Engineering an antibody Fv against a HigA antitoxin

The target is a bacterial HigA family addiction module antitoxin: MVPRTRIPTHPGVILLREFLETVGISPAKLARHLGVPRSKVREIVSGTSAVEADMAWLLAGAFGTSPEFWIRLQNAYDLAVSRQARTDERLTGRV

The starting Fv, with each chain numbered sequentially, is: VH: EVQLVESGGGLVQPGGSLRLSCAASGFTIWASQIHWVRQAPGKGLEWVAAIAVDGSYTYYADSVKGRFTISADTSKNTAYLQMNSLRAEDTAVYYCSRYFRLVSSNVWGQGTLVTVSS VL: DIQMTQSPSSLSASVGDRVTITCRASQDISNYLAWYQQKPGKAPKLLIYSADELQSGVPSRFSGSRSGTDFTLTISSLQPEDFATYYCQQNYGYPFTFGQGTKVEIK

This is the structural model for those sequences.
Amino acid sequence: MVPRTRIPTHPGVILLREFLETVGISPAKLARHLGVPRSKVREIVSGTSAVEADMAWLLAGAFGTSPEFWIRLQNAYDLAVSRQARTDERLTGRV
Amino acid sequence: EVQLVESGGGLVQPGGSLRLSCAASGFTIWASQIHWVRQAPGKGLEWVAAIAVDGSYTYYADSVKGRFTISADTSKNTAYLQMNSLRAEDTAVYYCSRYFRLVSSNVWGQGTLVTVSS
Amino acid sequence: DIQMTQSPSSLSASVGDRVTITCRASQDISNYLAWYQQKPGKAPKLLIYSADELQSGVPSRFSGSRSGTDFTLTISSLQPEDFATYYCQQNYGYPFTFGQGTKVEIK
Repeated sequence: MVPRTRIPTHPGVILLREFLETVGISPAKLARHLGVPRSKVREIVSGTSAVEADMAWLLAGAFGTSPEFWIRLQNAYDLAVSRQARTDERLTGRV
Repeated sequence: EVQLVESGGGLVQPGGSLRLSCAASGFTIWASQIHWVRQAPGKGLEWVAAIAVDGSYTYYADSVKGRFTISADTSKNTAYLQMNSLRAEDTAVYYCSRYFRLVSSNVWGQGTLVTVSS
Repeated sequence: DIQMTQSPSSLSASVGDRVTITCRASQDISNYLAWYQQKPGKAPKLLIYSADELQSGVPSRFSGSRSGTDFTLTISSLQPEDFATYYCQQNYGYPFTFGQGTKVEIK
């Protein structure tokens, strides 16, 4: 009854595949340009950390997007993950 | 293999219209800015227009503002330049490019020739 | 609009020469300056972005530098394949204006 929703690509994976790989820039080089720790960019591109507001502004400045571009991608991902978890709870039992 | 391919160039009379296409492969244009740059025969490069494909903005050179419209269709992974009220001085090779502020225009199409002549 | 004044308009040099091309911006543009190479009948090719960053796959004989609003492209040892026209472009603010170009001819 509650449909399973495909989880959209994490914005960090989009950053890696659509931006960094297609221009030939490493996550480490991006971190240097942004003035952030290398681990922060690595966690984002691996999909284990969210793109939050400060990072969204940095990415917007670096790539010429809006900061909302990154926040909307993150919100779509977070909402889909939450929806899937709520669907799984309904299939396995009551609240 | 990241690629852009322009099409739609040709011969058109002054006052006429033409639509150029910029088809992308190897990347998704919805994540990119697409720019148009033109070059008149024997002349330098002139920036023409830009679109942020997430829909947040478009920009135009003064020489084309009000006559040209840049757009994108993400379902076809293609950007367009609609050119109206064409003039002889619009005769050029038109290139599309993918632009990021950090790395500038690092992917270019091969160009398409537009000739505006009686 | 930001004007980019590029010089020289043309030059001739021998293989092995050091070549310097300059662009001056009419206002501060930070490091938002790119250098492109264009061969006859071909699309422009990015050489340098952010004033001094070498694009992937571009030979290390190419370099860029900035001093205030003055930007320089240097070819440390000119090669036969470097025959081309070179353009600077600012990407600080729209419209993204180009310099007039510098044609480099090999003697």

Every structure and every change in binding described here is a prediction, and none has been measured.

The first round makes two replacements, VH D54E/V103P. In the starting design, VH D54 in CDR-H2 rests against target F69, and VH V103 in CDR-H3 touches target V23 and I25. The variant's predicted binding falls far below that of its parent, the best design so far, and the pair is dropped. No reliable bound structure emerges. Proline removes a backbone NH and restricts the shape of a loop, so distortion of CDR-H3 is plausible, but this round cannot separate the two replacements.

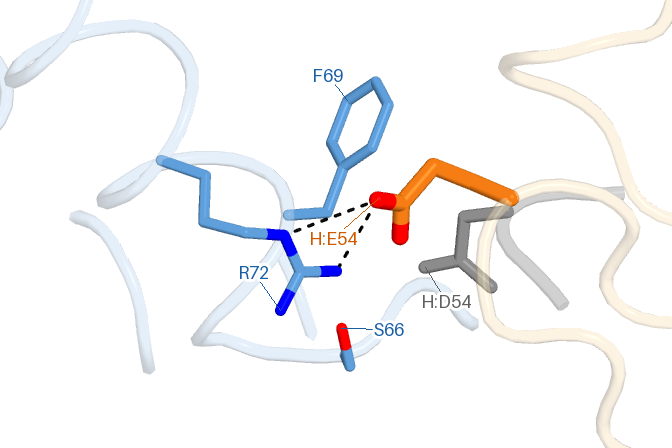
VH D54E near target S66, F69 and R72, with the old side chain in gray, the new one in orange and target residues in blue. Each close-up shows one of several predicted models, with close polar atoms joined by dashes; the discussion ignores those that don't recur across predictions.

Round 2 tries VH A31I in CDR-H1, where the alanine methyl meets target F19. The replacement seems to diminish predicted affinity, so alanine stays. Isoleucine reaches target E18 as well as F19, and VH F100 gains contact with target T22. However, VH T28 loses its hydrogen bonds to target E18, and VH V2 leaves target T22. The branched side chain probably makes room for itself at the expense of well-placed neighbours.

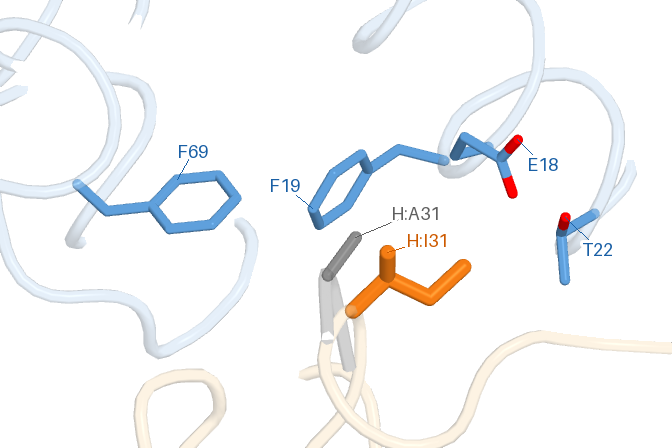
VH A31I beside target E18, F19, T22 and F69.

Round 3 combines VH S105F in CDR-H3 with VL Y32A in CDR-L1. Neither original residue touches the target consistently. The change increases the Fv's computed affinity, and this variant becomes the parent. The new residues make no lasting target contact either, while VH D54, L102 and V103 lose their contacts with target F69, F63 and I25, respectively. The contacts do not explain the gain. Adding one ring and removing another may alter how the loops settle within the Fv.

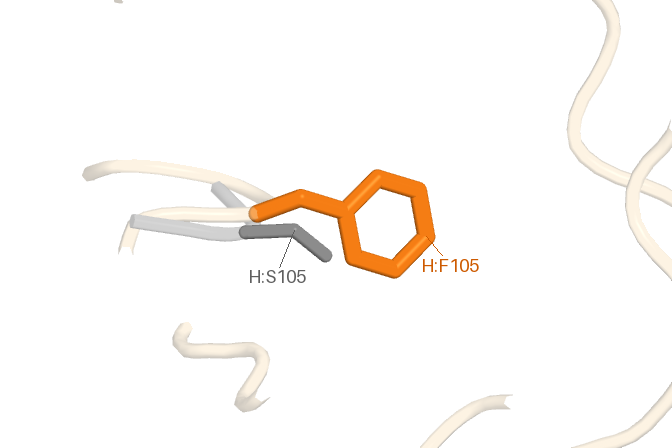
VH S105F, with no target residue near enough to show.

Round 4 tests VH Y99Q in CDR-H3, where the tyrosine only grazes target F63. In the model, this mutant looks like a step backward and is set aside. Glutamine contacts target F63 and forms a hydrogen bond to the backbone of target A62, but the Fv now sits differently. The tyrosine may support the shape of the loop, a role that its slight contact with the target would not reveal.

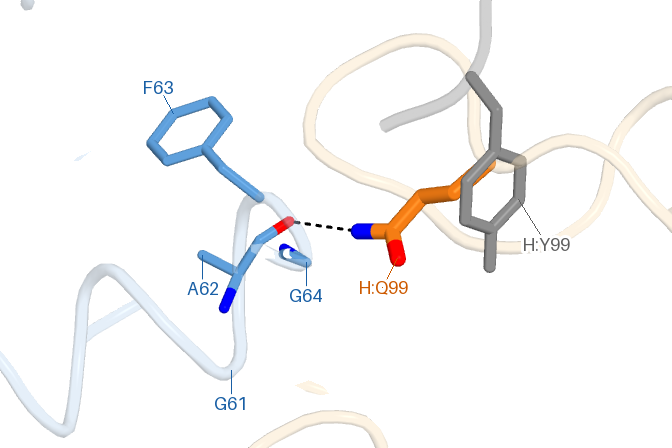
VH Y99Q next to target G61, A62, F63 and G64.

Round 5 introduces VH T28D/F100D. VH T28 in CDR-H1 bonds to target E18 through both backbone and side chain, while VH F100 in CDR-H3 lies against target F19, V23 and F63. The variant is predicted to bind more loosely, and the parent stands. The binding orientation changes, with VH D28 making no stable contact and VH D100 just brushing target V23. Either replacement could be costly, since one brings negative charge toward a glutamate and the other offers a carboxylate to a hydrophobic patch.

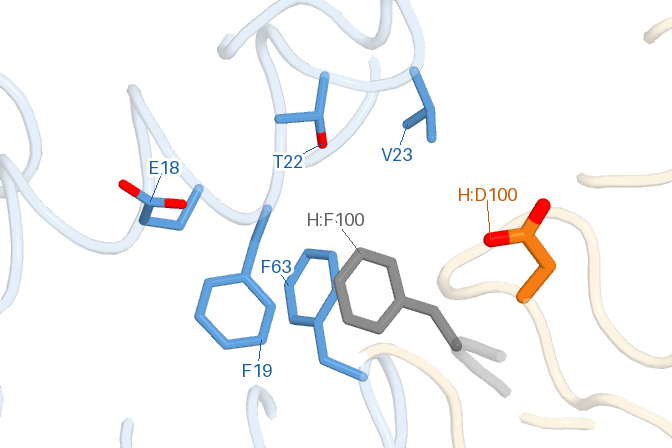
VH F100D with target E18, F19, T22, V23 and F63.

Round 6 makes VH Y99L/L102H, both in CDR-H3. VH Y99 lightly touches target F63. VH L102 contacts target I25, H33 and A62, and shares a backbone hydrogen bond with that alanine. The variant's modelled binding is far poorer than the parent's, and it is discarded. No dependable complex is available to interpret. Polar histidine may fit badly where leucine sat, and losing the tyrosine may again unsettle the loop.

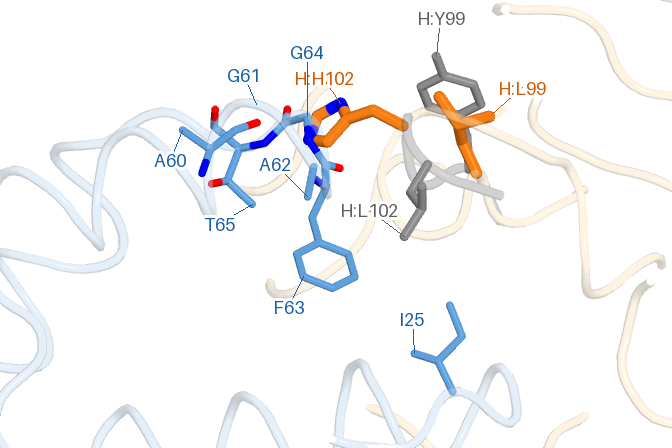
VH Y99L/L102H superimposed on the parent's pose, near target I25 and A60 through T65.

Round 7 tries VH G55Q/R101N. VH G55 in CDR-H2 has no regular target contact, and VH R101 in CDR-H3 makes a backbone-to-backbone hydrogen bond with target F63. The pair seems to enhance predicted affinity, and both replacements are carried forward. VH Q55 hydrogen-bonds to the backbone of target G64 and rests on target S66. VH N101 bonds through its side chain to the backbone of target G61, and through its backbone to that of target A62. Nearby, VH D54 gains hydrogen bonds to target S66, although VH W30 loses target I14. The end of a helix and the loop after it often expose backbone groups that amides can satisfy. That probably helps here, though neither replacement can take sole credit.

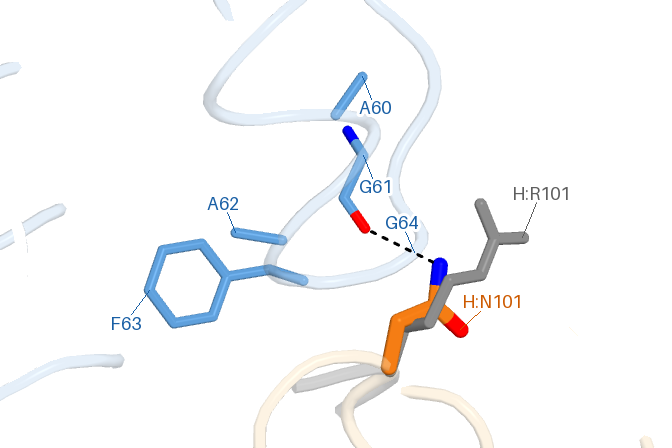
VH R101N alongside target A60 through G64.

Round 8 tests VH V103F, at a valine that now touches only target V23. The change decreases the Fv's expected affinity, so valine is retained. Phenylalanine reaches target I25, L30, H33, A62 and F63, but in a different binding arrangement. Some of this surface belonged to VH L102 in the parent, which suggests that the ring fits only by displacing existing interactions. More contact at one residue need not make a better interface.

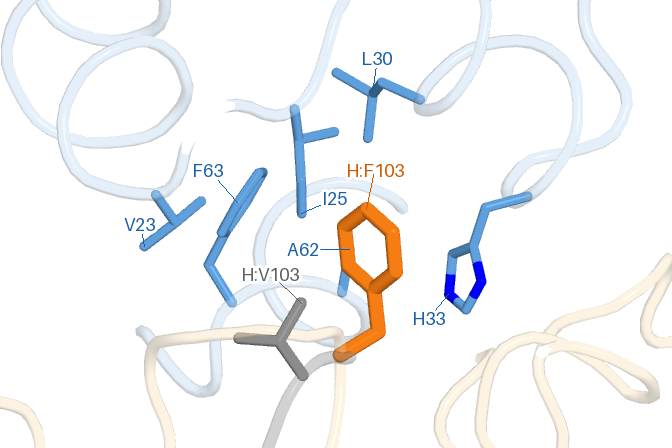
VH V103F among target V23, I25, L30, H33, A62 and F63.

Round 9 pairs VH L102Q with VL E53L. VH L102 lies against target H33 and A62. VL E53 in CDR-L2 also touches target H33, and forms salt bridges with target K29 and R32. By prediction, this mutant looks like a large step backward, and it is not kept. The Fv cannot be placed on the target with confidence. The likely costs are a polar amide in place of hydrophobic packing and the loss of a charge partner for the basic residues, in unknown proportions.

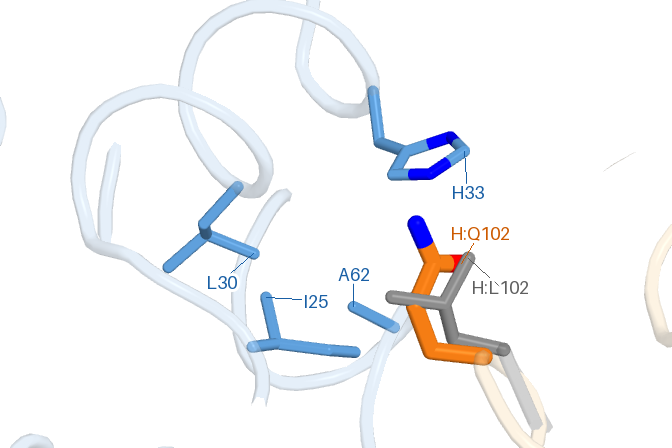
VH L102Q overlaid on the parent's pose, with target I25, L30, H33 and A62.

Round 10 introduces VH R98Y/F100Y. VH R98, at the base of CDR-H3, hydrogen-bonds to the backbone and side chain of target T22, and VH F100 covers target F19, V23 and F63. Binding is computed to be looser than the parent's, so both original residues remain. The Fv shifts, leaving VH Y98 without a steady partner and VH Y100 touching only target V23. Tyrosine probably cannot reproduce arginine's flexible reach and multiple donors, and an added hydroxyl may be unwelcome in the hydrophobic patch.

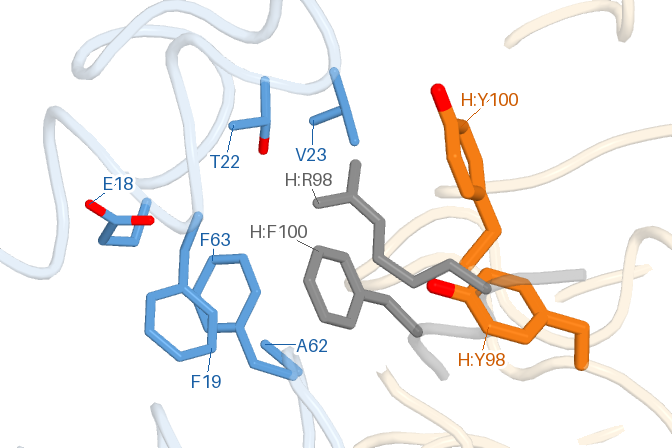
VH R98Y/F100Y near target E18, F19, T22, V23 and F63.

Round 11 tries VH W30R in CDR-H1, where tryptophan lies on target F69 and L73. The variant underperforms the parent in predicted binding and is dropped. Arginine finds no lasting contact, and the Fv adopts another orientation. A flexible, charged side chain appears to be a poor substitute for a broad ring on this nonpolar stretch of helix.

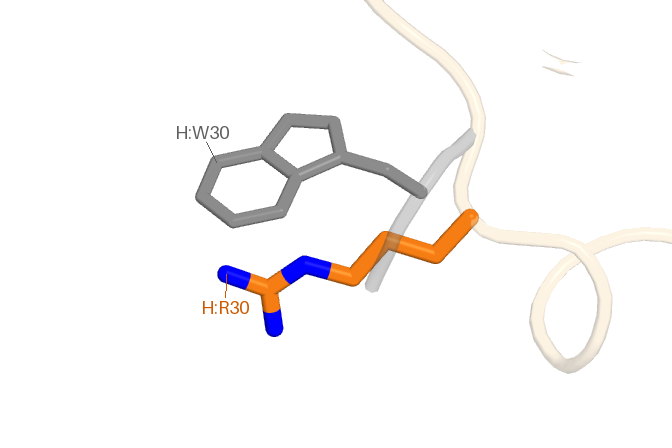
VH W30R, with the parent laid onto the variant's pose and no target residue close enough to draw.

Round 12 restores two starting residues with VH N101R/F105S. VH N101 bonds to the backbone of target G61 and A62, whereas VH F105 has no consistent target contact. The reversion seems to diminish modelled affinity, and the parent is unchanged. Arginine keeps a bond to target G61 but lacks the one to A62, serine stays off the target, and VH L102 regains target F63. The missing bond may matter, as may an indirect role of the phenylalanine. At least one of the two parent residues appears to be useful.

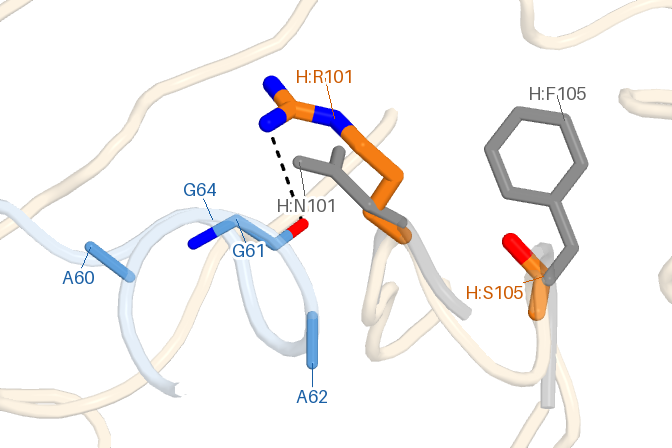
VH N101R/F105S with target A60, G61, A62 and G64.

Round 13 tests VL L54Y in CDR-L2, where leucine makes only glancing contact with target K29. The change lowers the Fv's predicted affinity and is not adopted. Tyrosine engages the lysine no more closely, and nearby VL S56 loses its contact with target G24. The larger side chain may disturb the loop while offering nothing in return.

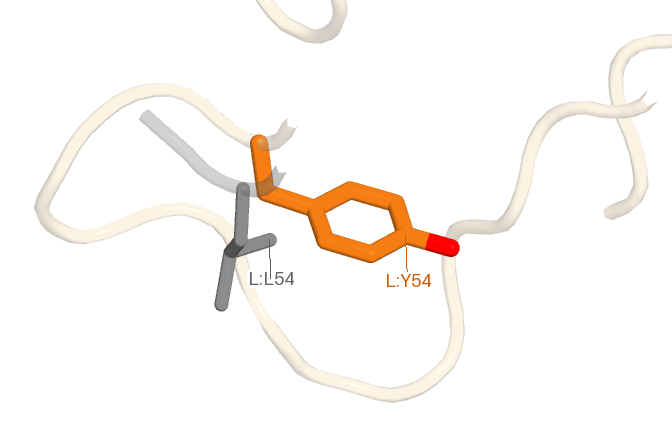
VL L54Y, with no target residue within drawing range.

Round 14 places VL L54F at the same leucine on the fringe of target K29. This mutant also looks like a step backward in the calculation, so leucine stays. The phenylalanine's backbone hydrogen-bonds to target K29, but VH N106 loses contact with target V23. Since both aromatic replacements fare poorly, the ring's size or shape is a likelier cause than the tyrosine hydroxyl.

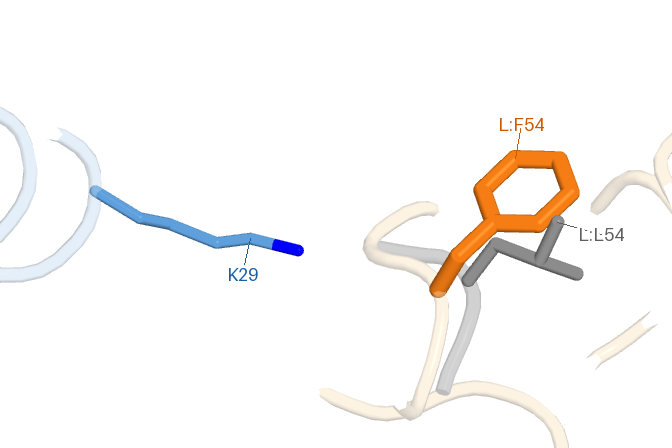
VL L54F beside target K29.

Round 15 makes VH D54E alone. In the current parent, this aspartate hydrogen-bonds to the backbone and side chain of target S66. The variant is predicted to bind more tightly and becomes the parent. Glutamate preserves those bonds, rests against target F69 and forms a salt bridge with target R72, although VH N106 loses target V23. The extra methylene probably supplies the reach needed to meet the arginine. This result points to VH V103P as the trouble in round 1, with the caveat that the parent has changed since then.

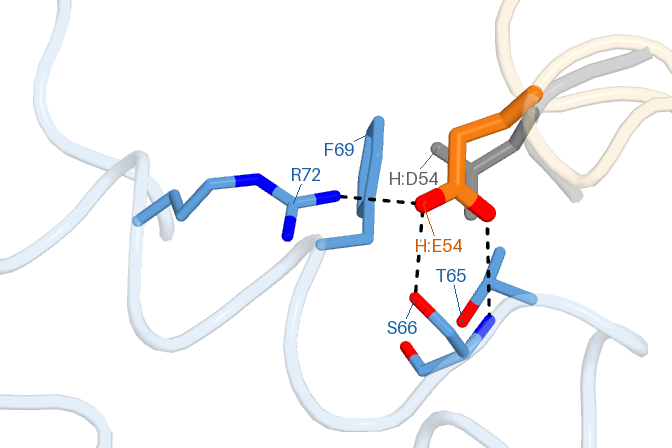
VH D54E with target T65, S66, F69 and R72.

Round 16 combines VH N101Y with VL S56Q. VH N101 bonds to the backbone of target G61 and A62, and VL S56 in CDR-L2 touches target G24. The variant's computed binding falls short of the parent's, and neither replacement is kept. VL Q56 still meets target G24, but VH Y101 only skims target G61 and A62. VH L102 and N106 regain target I25 and V23, respectively, which apparently does not compensate. Loss of the asparagine's hydrogen bonds is the likeliest cause, though it is not isolated here.

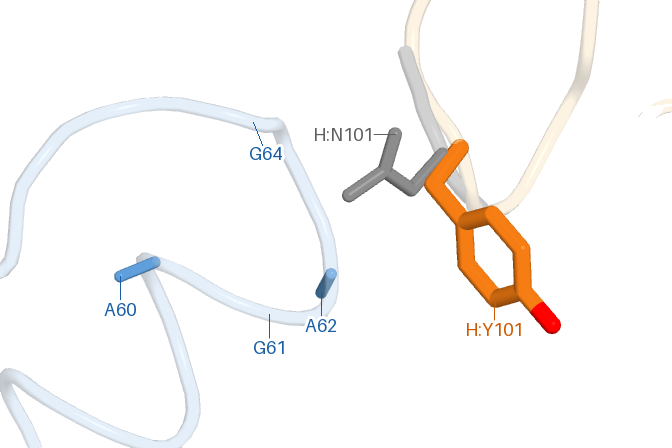
VH N101Y near target A60, G61, A62 and G64.

The best design overall comes from round 15 and carries VH D54E/G55Q/R101N/S105F with VL Y32A. It is predicted to bind far better than the starting Fv, and its interface is modelled with confidence. Its sequence is: VH: EVQLVESGGGLVQPGGSLRLSCAASGFTIWASQIHWVRQAPGKGLEWVAAIAVEQSYTYYADSVKGRFTISADTSKNTAYLQMNSLRAEDTAVYYCSRYFNLVSFNVWGQGTLVTVSS VL: DIQMTQSPSSLSASVGDRVTITCRASQDISNALAWYQQKPGKAPKLLIYSADELQSGVPSRFSGSRSGTDFTLTISSLQPEDFATYYCQQNYGYPFTFGQGTKVEIK

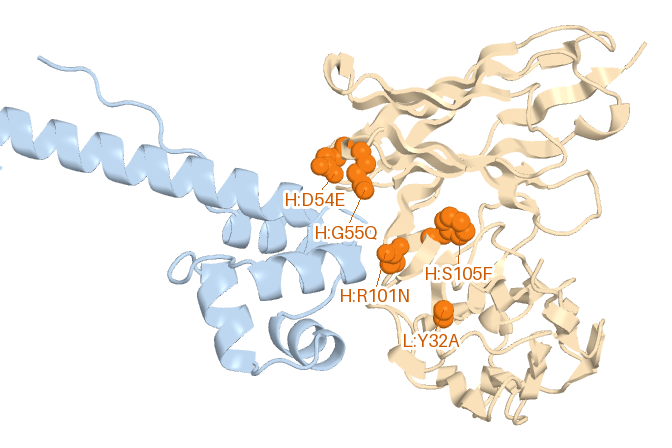
The final complex, with the target in pale blue, the Fv in pale orange and the side chains that differ from the start as orange spheres.

The predictions favor a binder with a hydrophobic centre and well-matched polar groups around it. The centre calls for phenylalanine at VH 100 against target F19, V23 and F63, leucine at VH 102 against target H33 and A62, and a compact valine at VH 103 against target V23. Beside these, tryptophan at VH 30 and a small alanine at VH 31 cover target F69 and F19.

Around that centre, the models favor amides at VH 55 and 101 for the backbone of target G61 through G64, and the hydrogen bonds of VH T28 and R98 to target E18 and T22. Glutamate suits both basic sites, with VH 54 facing target R72 and VL 53 facing target K29 and R32. VH Y99 and the pair of VH F105 and VL A32 are worth keeping, although direct contacts do not explain their value. The predictions disfavor extra bulk at VH 31, VH 103 and VL 54, and charged or polar groups in place of the hydrophobic contacts. Proline at VH 103 is also suspect, as is any replacement that gains local contacts by shifting the Fv from its established position.